How can a small protein grip a surface that is oily in the middle and charged at the edges? The hydrogenase transcriptional regulatory protein hupR1 of Fuerstiella marisgermanici poses that problem, with nonpolar helix and loop residues lying beside both acidic and basic side chains. Every pose and verdict here reflects how a structure prediction model sees the interface, and none comes from the laboratory.

The target: MNDSMPRVLLLDDDASLLRALSRQLNEYGFDVTTSISAAEATAILGSTKIDALVCDNEMPGTTGFQFLAGIRTRFPDVKRFMLSGTILDRNAERAVAELGVTRVFHKPCDSQTLCAAIEASMNLTASPAPDAVI

The starting minibinder, 75 residues long: SRAPALLLRFIQARSRIKRMPPEARSDDLRIFRELVAALERELGVEIPPERVMQPNLTNEQLDEVVDFIAERTFQ

Co-folded model of the target and the binder:
Amino acid sequence: MNDSMPRVLLLDDDASLLRALSRQLNEYGFDVTTSISAAEATAILGSTKIDALVCDNEMPGTTGFQFLAGIRTRFPDVKRFMLSGTILDRNAERAVAELGVTRVFHKPCDSQTLCAAIEASMNLTASPAPDAVI
Amino acid sequence: SRAPALLLRFIQARSRIKRMPPEARSDDLRIFRELVAALERELGVEIPPERVMQPNLTNEQLDEVVDFIAERTFQ
């Protein structure tokens, strides 16, 4: 049983989006940390327990795909989500899924849809599938 | 108030438009302008129509409209 609010990291280079989205997720009941850069986000992941990461794909320098690939093995317990302002083609969607990204959302995405997906990912971790039980 | 949720959708609409070629933006600009109108009602403000109703808004003009409204919503 989780006794604390889920800790969510938002990574996006759009500061207005981070401010608006973090307010909504805080009101939903999440403990939200924001970052405008991949380097800062990596430092946060290394120093703070984060339950879920929501990562924008369209960032200068490092795409969300590149970032999520780079942290996959380092932070395997962090549930990873992607926000995309562009529609991914079938090959890109498969590649994101092969990284173990829980879900991709297309902008505009309302905060309730995002929050429900994050909550669902936490509940599935707390109740493993029967075929995973020995 | 519905202003925070409308603002989130509005900011995301701007971001989507900026990634589209100009000739593909007309439907998304209509939605953007509807969101401006909704936010004007919620906040009790008015943006000069010439800043919003132009057939083509540059990325800078889109950002200026968003900044104007966001400043009033977050304060």

The binder's first helix lies across target Leu17, Ala20 and Pro108, with help from its third helix. Each trial makes swaps in the current lead, the best design so far, and is judged against it.

Q: Binder Leu8, in the first helix, rests on target Ala20, Leu21 and Ser111. Would L8G make the binder better?

A: Probably not; it looks worse, and no reliable pose emerges. Glycine removes the nonpolar side chain and probably loosens the helix too.

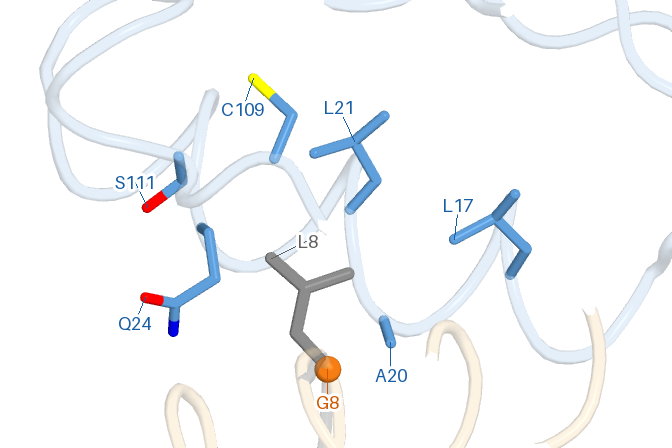
L8G, laid onto the earlier pose near target Ala20, Leu21 and Ser111, with the old side chain gray, the new orange and target residues blue. In every panel, a dashed line is a polar contact in that particular model; the text follows the consensus of the predictions, so the two can differ.

Q: Binder Ile11 touches target Ser16 and Leu17. Binder Gln12 meets target Leu17, Pro108 and Cys109, hydrogen-bonding to the last one's backbone, while binder Ile69 has no steady partner. What is the expected affinity change for I11A/Q12M/I69L?

A: An increase, making this the current lead. Ala11 keeps target Leu17, Met12 gives up the hydrogen bond but adds target Lys107, and Leu69 stays clear. Binder Leu7 gains target Ala20, binder Leu8 gains target Leu17, and binder Ser15 shifts its hydrogen bond from target Asp14 to Lys107. The helix may sit more snugly, though no single swap can claim the credit.

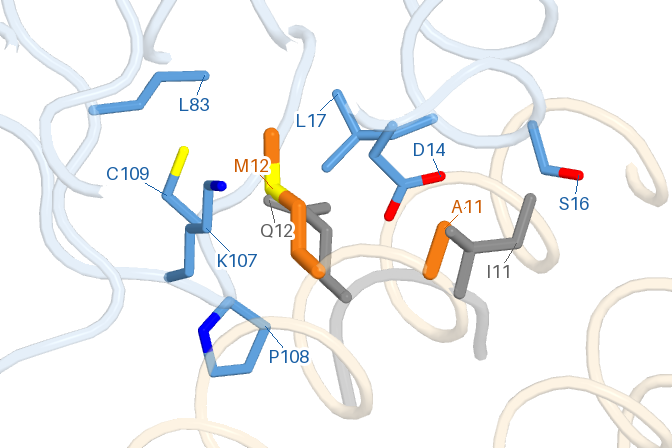
Q12M and I11A near target Leu17, Lys107, Pro108 and Cys109.

Q: Binder Ala11 touches target Leu17, binder Arg16 grazes target Gly85, Lys107 and Pro108, and binder Arg19 leans on target Glu58, bonding to its backbone. Is predicted binding enhanced by A11W/R16D/R19H?

A: No, greatly diminished, with no dependable pose. Tryptophan may crowd the space alanine fits, but the other swaps could share the blame.

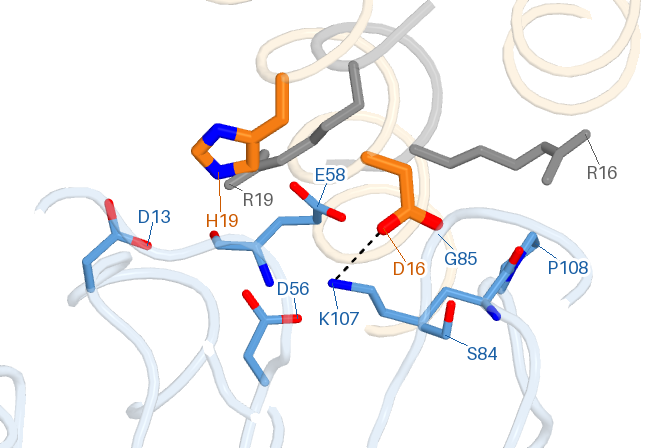
R16D and R19H near target Glu58, Gly85, Lys107 and Pro108.

Q: Binder Ala13 lacks a steady partner, and binder Ser15 hydrogen-bonds to target Lys107. Does A13M/S15K outperform the current lead in predicted binding?

A: No, it underperforms. Met13 brushes target Pro108, while Lys15 lies on target Asp14 and forms salt bridges with Asp12, Asp13 and Asp56. It also brings positive charge close to target Lys107, which may offset those attractions.

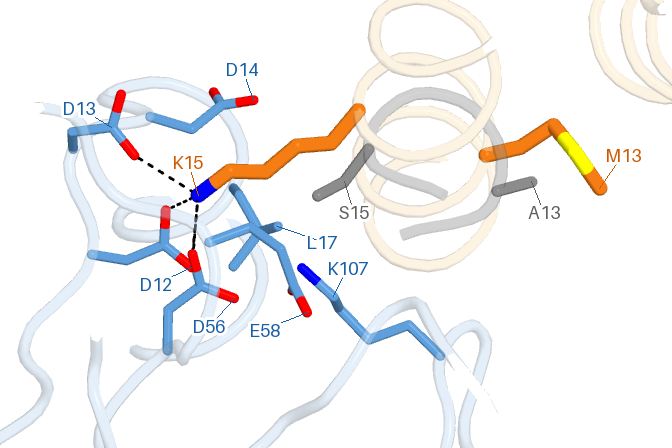
S15K and A13M near target Asp12, Asp13, Asp56 and Lys107.

Q: Binder Met12 nestles against target Leu17, Lys107, Pro108 and Cys109. Is modelled binding lower or higher after M12L?

A: Much lower, and the pose becomes uncertain. Leucine is just as oily, but its branched end may not fit where slender methionine does.

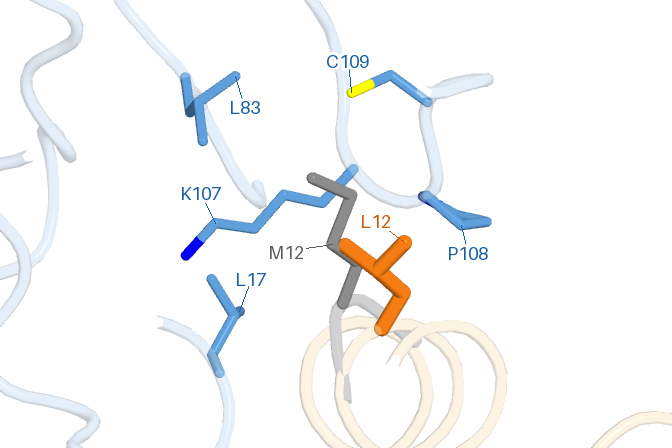
M12L near target Leu17, Lys107, Pro108 and Cys109.

Q: Consider the same Met12, with the same partners. For predicted binding, is M12F an upgrade or a downgrade?

A: A downgrade. Phe12 reaches the same target residues, but binder Leu8 loses target Leu17 and binder Ser15 loses its hydrogen bond. The rigid ring probably nudges the helix out of place.

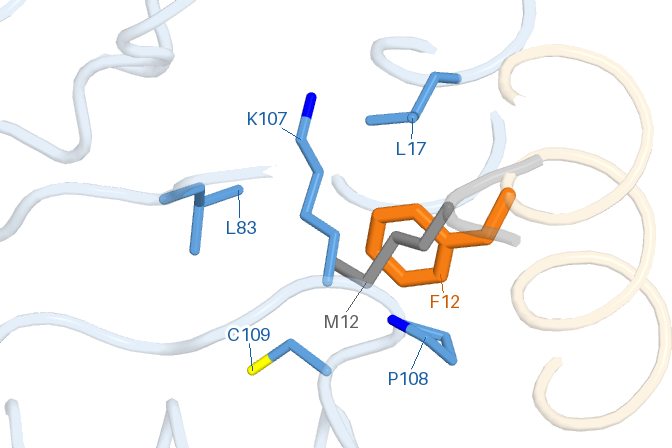
M12F near target Leu17, Lys107, Pro108 and Cys109.

Q: Return to binder Ser15 and its bond to target Lys107. Would S15N make the binder better?

A: Probably not; it looks far worse, without a trustworthy pose. Asparagine can also hydrogen-bond, so size or geometry is the likelier trouble.

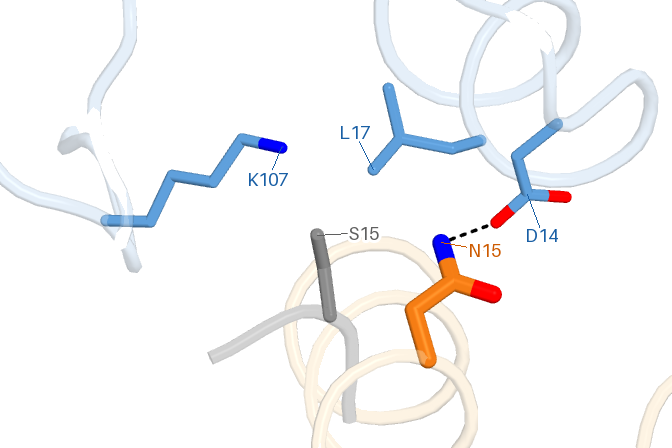
S15N near target Asp14, Leu17 and Lys107.

Q: Binder Leu7 covers target Ala20, and binder Ser15 still holds target Lys107. What affinity change is expected for L7R/S15D?

A: A large decrease, and the model cannot place the binder with confidence. Aspartate might attract target Lys107 but be repelled by the nearby acids, and arginine brings charge to a nonpolar contact. Either could be responsible.

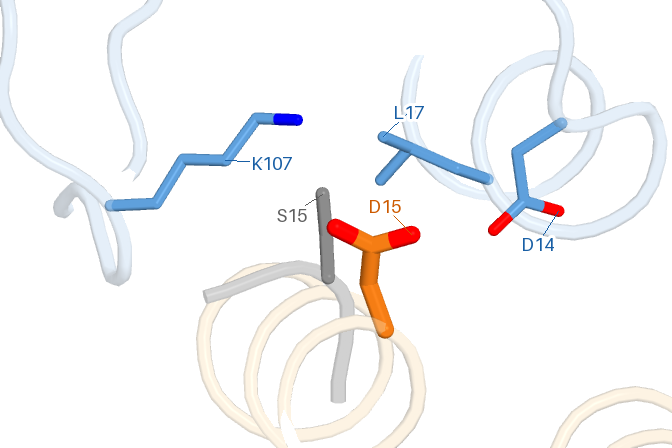
S15D near target Asp14, Leu17 and Lys107.

Q: Binder Ala13 has no regular contact, while binder Arg19 lies against target Glu58 and bonds to its backbone. Is predicted binding enhanced by A13Q/R19Q?

A: Yes, greatly enhanced, and both swaps enter the current lead. Gln13 only grazes target Pro108, whereas Gln19 settles against target Glu58, Gly85 and Thr86. A shorter, neutral side chain may suit those loops, although neither swap is tried alone.

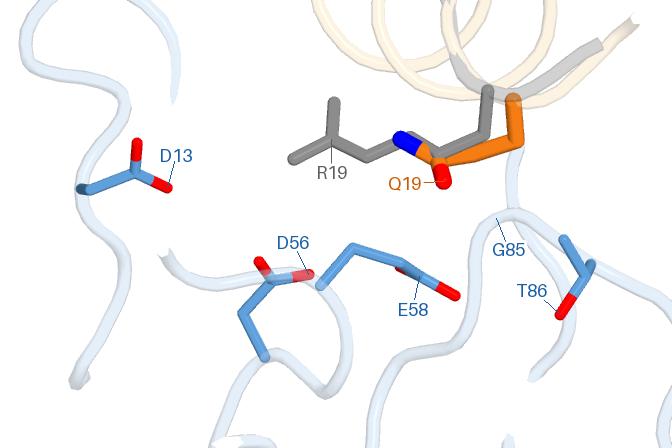
R19Q near target Glu58, Gly85 and Thr86.

Q: Binder Ala5 skims target Gln24, binder Leu7 covers target Ala20, and binder Asp67 skims target Ser16. Does A5F/L7F/D67N outperform the current lead in the model?

A: No, it underperforms. Phe7 adds target Ser16, Phe5 and Asn67 remain marginal, and binder Phe74 gains a backbone hydrogen bond to target Arg19. But binder Leu8 leaves target Leu17, so extra bulk at the edge may disturb the center.

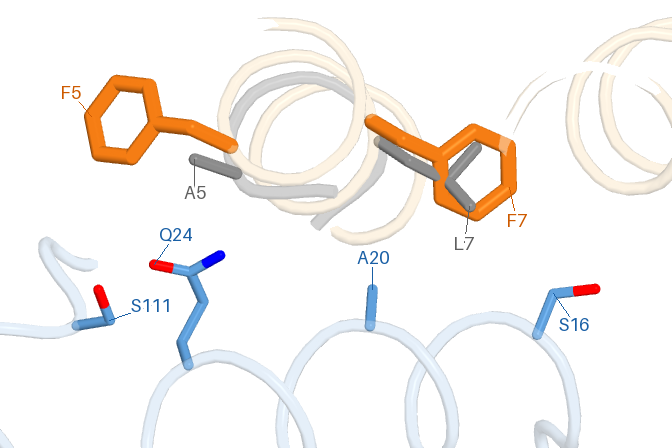
L7F and A5F near target Ser16, Ala20, Gln24 and Ser111.

Q: Binder Met12 sits between target Leu17 and the Lys107–Cys109 loop, binder Gln19 meets target Glu58, Gly85 and Thr86, and binder Asp28, in the second helix, has no steady partner. Is predicted binding lower or higher after M12Q/Q19H/D28E?

A: Lower. Gln12 restores the backbone bond to target Cys109, His19 loses target Gly85, and Glu28 stays away. Binder Arg9 and Arg16 also gain contacts on the Lys107 loop. These gains apparently cannot repay what methionine, Gln19 or both provide.

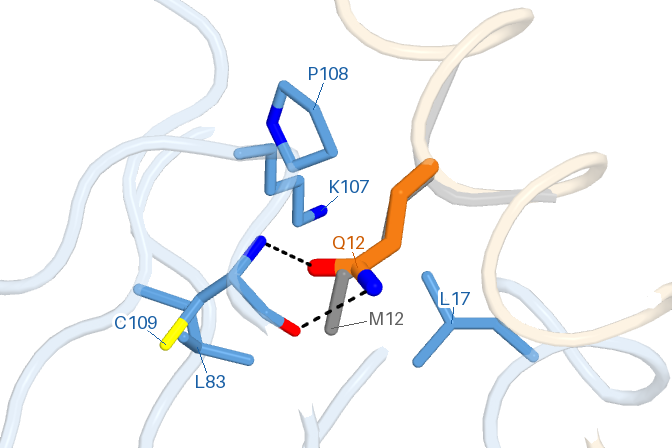
M12Q near target Leu17, Lys107, Pro108 and Cys109.

Q: Binder Arg14 forms a salt bridge with target Asp14. In the third helix, binder Ala70 brushes target Ser16, and binder Phe74 lies across target Arg19, Ala20 and Arg23. For modelled binding, is R14E/A70Q/F74W an upgrade or a downgrade?

A: A steep downgrade. Glu14 faces a like charge, Gln70 bonds to the backbone of target Ser16 and Ala20, and Trp74 keeps only target Arg23. Binder Pro4, Leu8 and Gln19 each lose a partner, though Leu8 and Arg16 find new ones. Repulsion and crowding may both contribute.

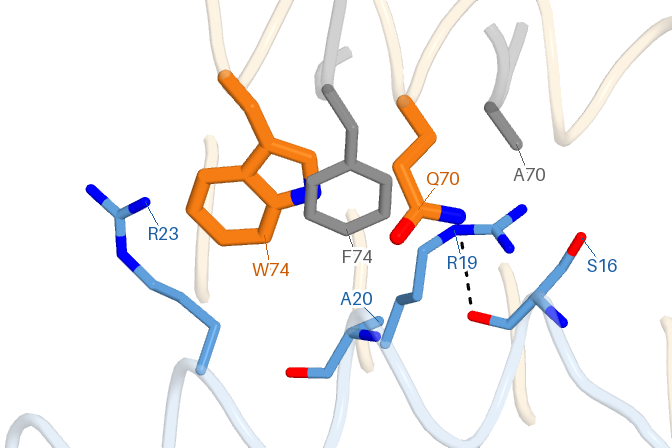
F74W and A70Q near target Ser16, Arg19, Ala20 and Arg23.

Q: Binder Val66 and Ala70 both just reach target Ser16. Would V66L/A70K make the binder better?

A: Probably not; it looks much worse. Leu66 remains marginal, and Lys70 bonds to target Ser16 but approaches the positive target Arg19. Binder Arg16 gains contacts while binder Pro4, Leu7 and Leu8 lose some, suggesting that the binder tilts.

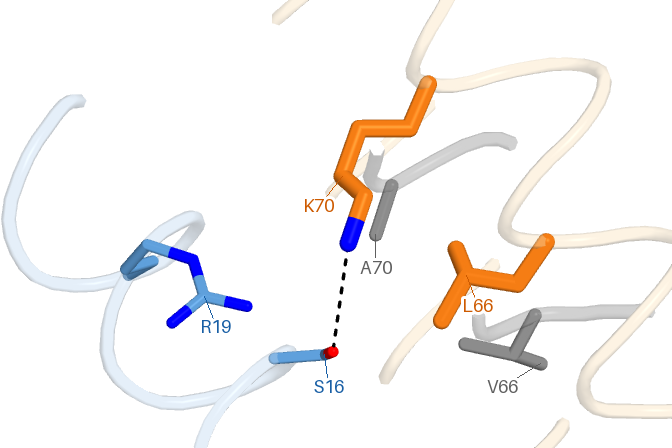
A70K and V66L near target Ser16 and Arg19.

Q: Binder Phe74 spans target Arg19, Ala20 and Arg23. What is the expected affinity change for F74V?

A: A large decrease. Val74 holds no steady contact, binder Leu8 loses target Leu17, and binder Gln19 loses target Gly85. Valine seems too short to replace a ring that steadies the whole interface.

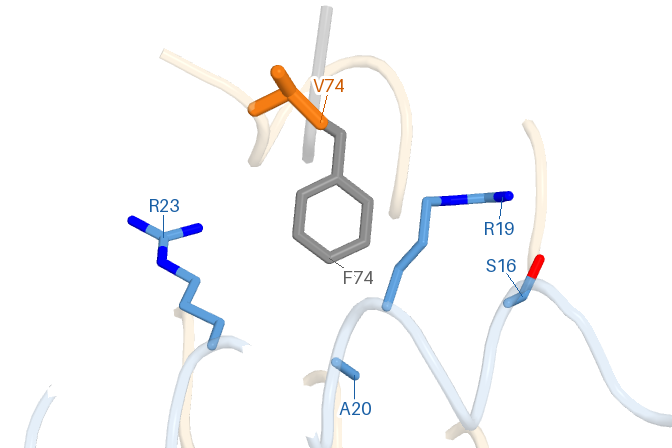
F74V near target Arg19, Ala20 and Arg23.

Q: Binder Phe10, in the first helix, makes no lasting contact with the target. Is predicted binding enhanced by F10A?

A: Yes, enhanced, and this becomes the current lead. Ala10 has no steady partner either, so the contacts do not explain the gain. Packing within the binder may change.

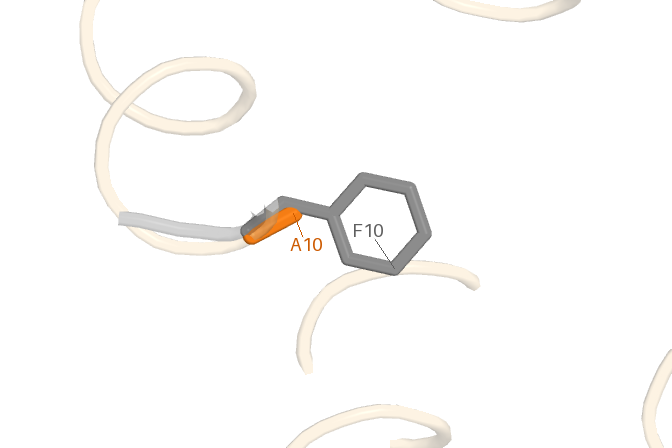
F10A, with no target residue close enough to be drawn.

Q: Binder Leu8 now touches target Leu17, Ala20, Leu21 and Gln24, and binder Phe74 still spans target Arg19, Ala20 and Arg23. Does L8N/F74Y outperform the current lead in predicted binding?

A: No, it falls far short, with no convincing pose. Both swaps add polar groups at packing positions, where shedding water is probably costly.

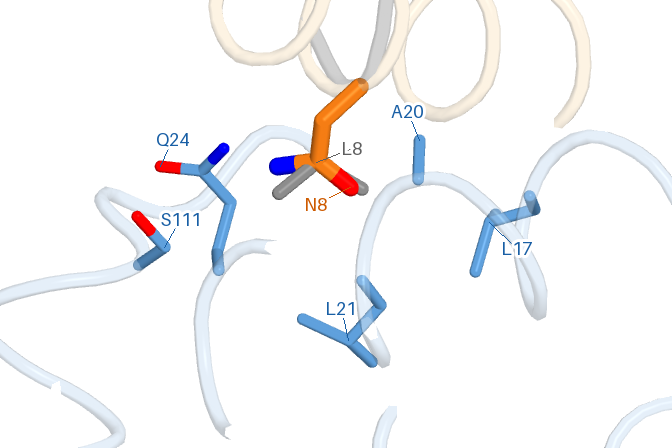
L8N, laid onto the earlier pose near target Leu17, Ala20, Leu21 and Gln24.

Q: Binder Leu7 rests on target Ala20, and binder Arg16 on target Pro108. Is modelled binding lower or higher after L7I/R16L?

A: Lower. Ile7 keeps target Ala20, but Leu16 only skims target Gly85, Lys107 and Pro108. Binder Met12 loses target Leu17, and binder Asp67 nears the like charge of target Asp14. A small shift in seating may be the cause.

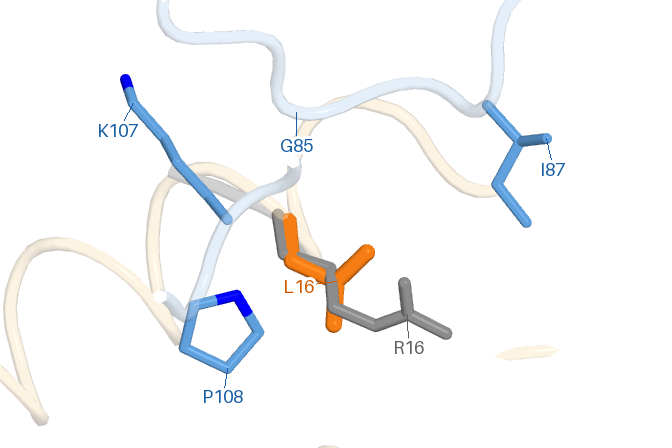
R16L near target Gly85, Lys107 and Pro108.

Q: Binder Glu71, in the third helix, has no steady partner. For predicted binding, is E71D an upgrade or a downgrade?

A: Neither; a sideways move, so the current lead stays. Asp71 grazes target Arg19 and binder Met12 loses target Leu17. Keeping the charge at a peripheral position seems to matter little overall.

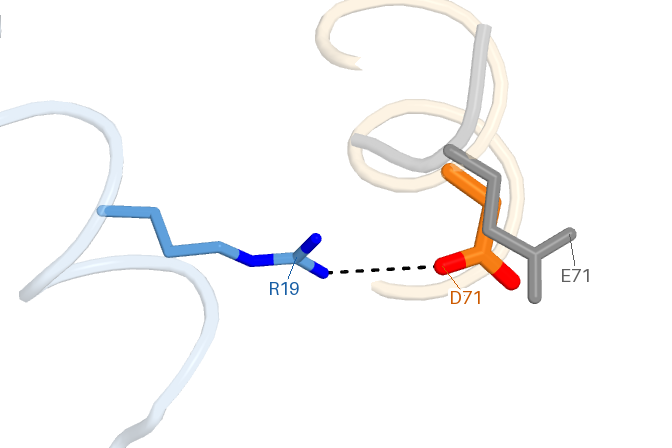
E71D near target Arg19.

The best design carries F10A/I11A/Q12M/A13Q/R19Q/I69L. It has a confidently modelled interface and is predicted to bind far better than the start.

Its sequence: SRAPALLLRAAMQRSRIKQMPPEARSDDLRIFRELVAALERELGVEIPPERVMQPNLTNEQLDEVVDFLAERTFQ

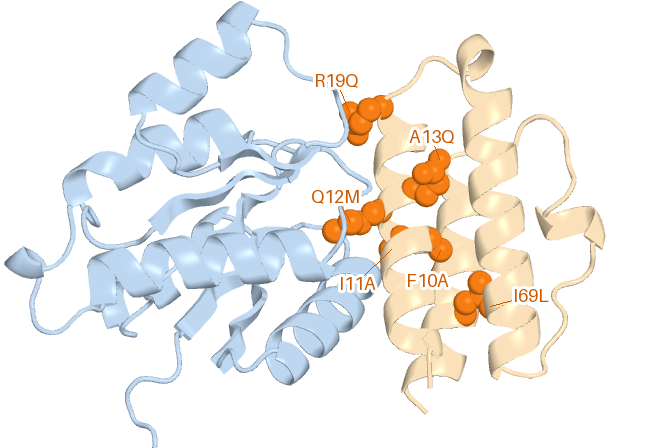
The whole final complex, with the target pale blue, the binder pale orange and side chains that differ from the start as orange spheres.

So what does this target want? The predictions favor a nonpolar center: binder Leu7, Leu8 and a small Ala11 over target Leu17, Ala20 and Leu21, with flexible Met12 reaching the Lys107–Cys109 loop. They also favor binder Phe74 across target Arg19, Ala20 and Arg23. At the rim, the preferred binder residues are a small Ser15 for target Lys107, Arg14 for target Asp14, Arg16 on target Pro108, and neutral Gln19 beside target Glu58, Gly85 and Thr86. The support is most direct at binder positions 8, 12, 15 and 74, where swaps are tried alone.

The predictions argue against stripping the side chain at binder position 8, branching or a ring at 12, enlarging 15 or shrinking 74. More tentatively, they disfavor long side chains at binder position 70 and like charges placed side by side. Above all, be wary of a new hydrogen bond or salt bridge that comes at the expense of the central packing.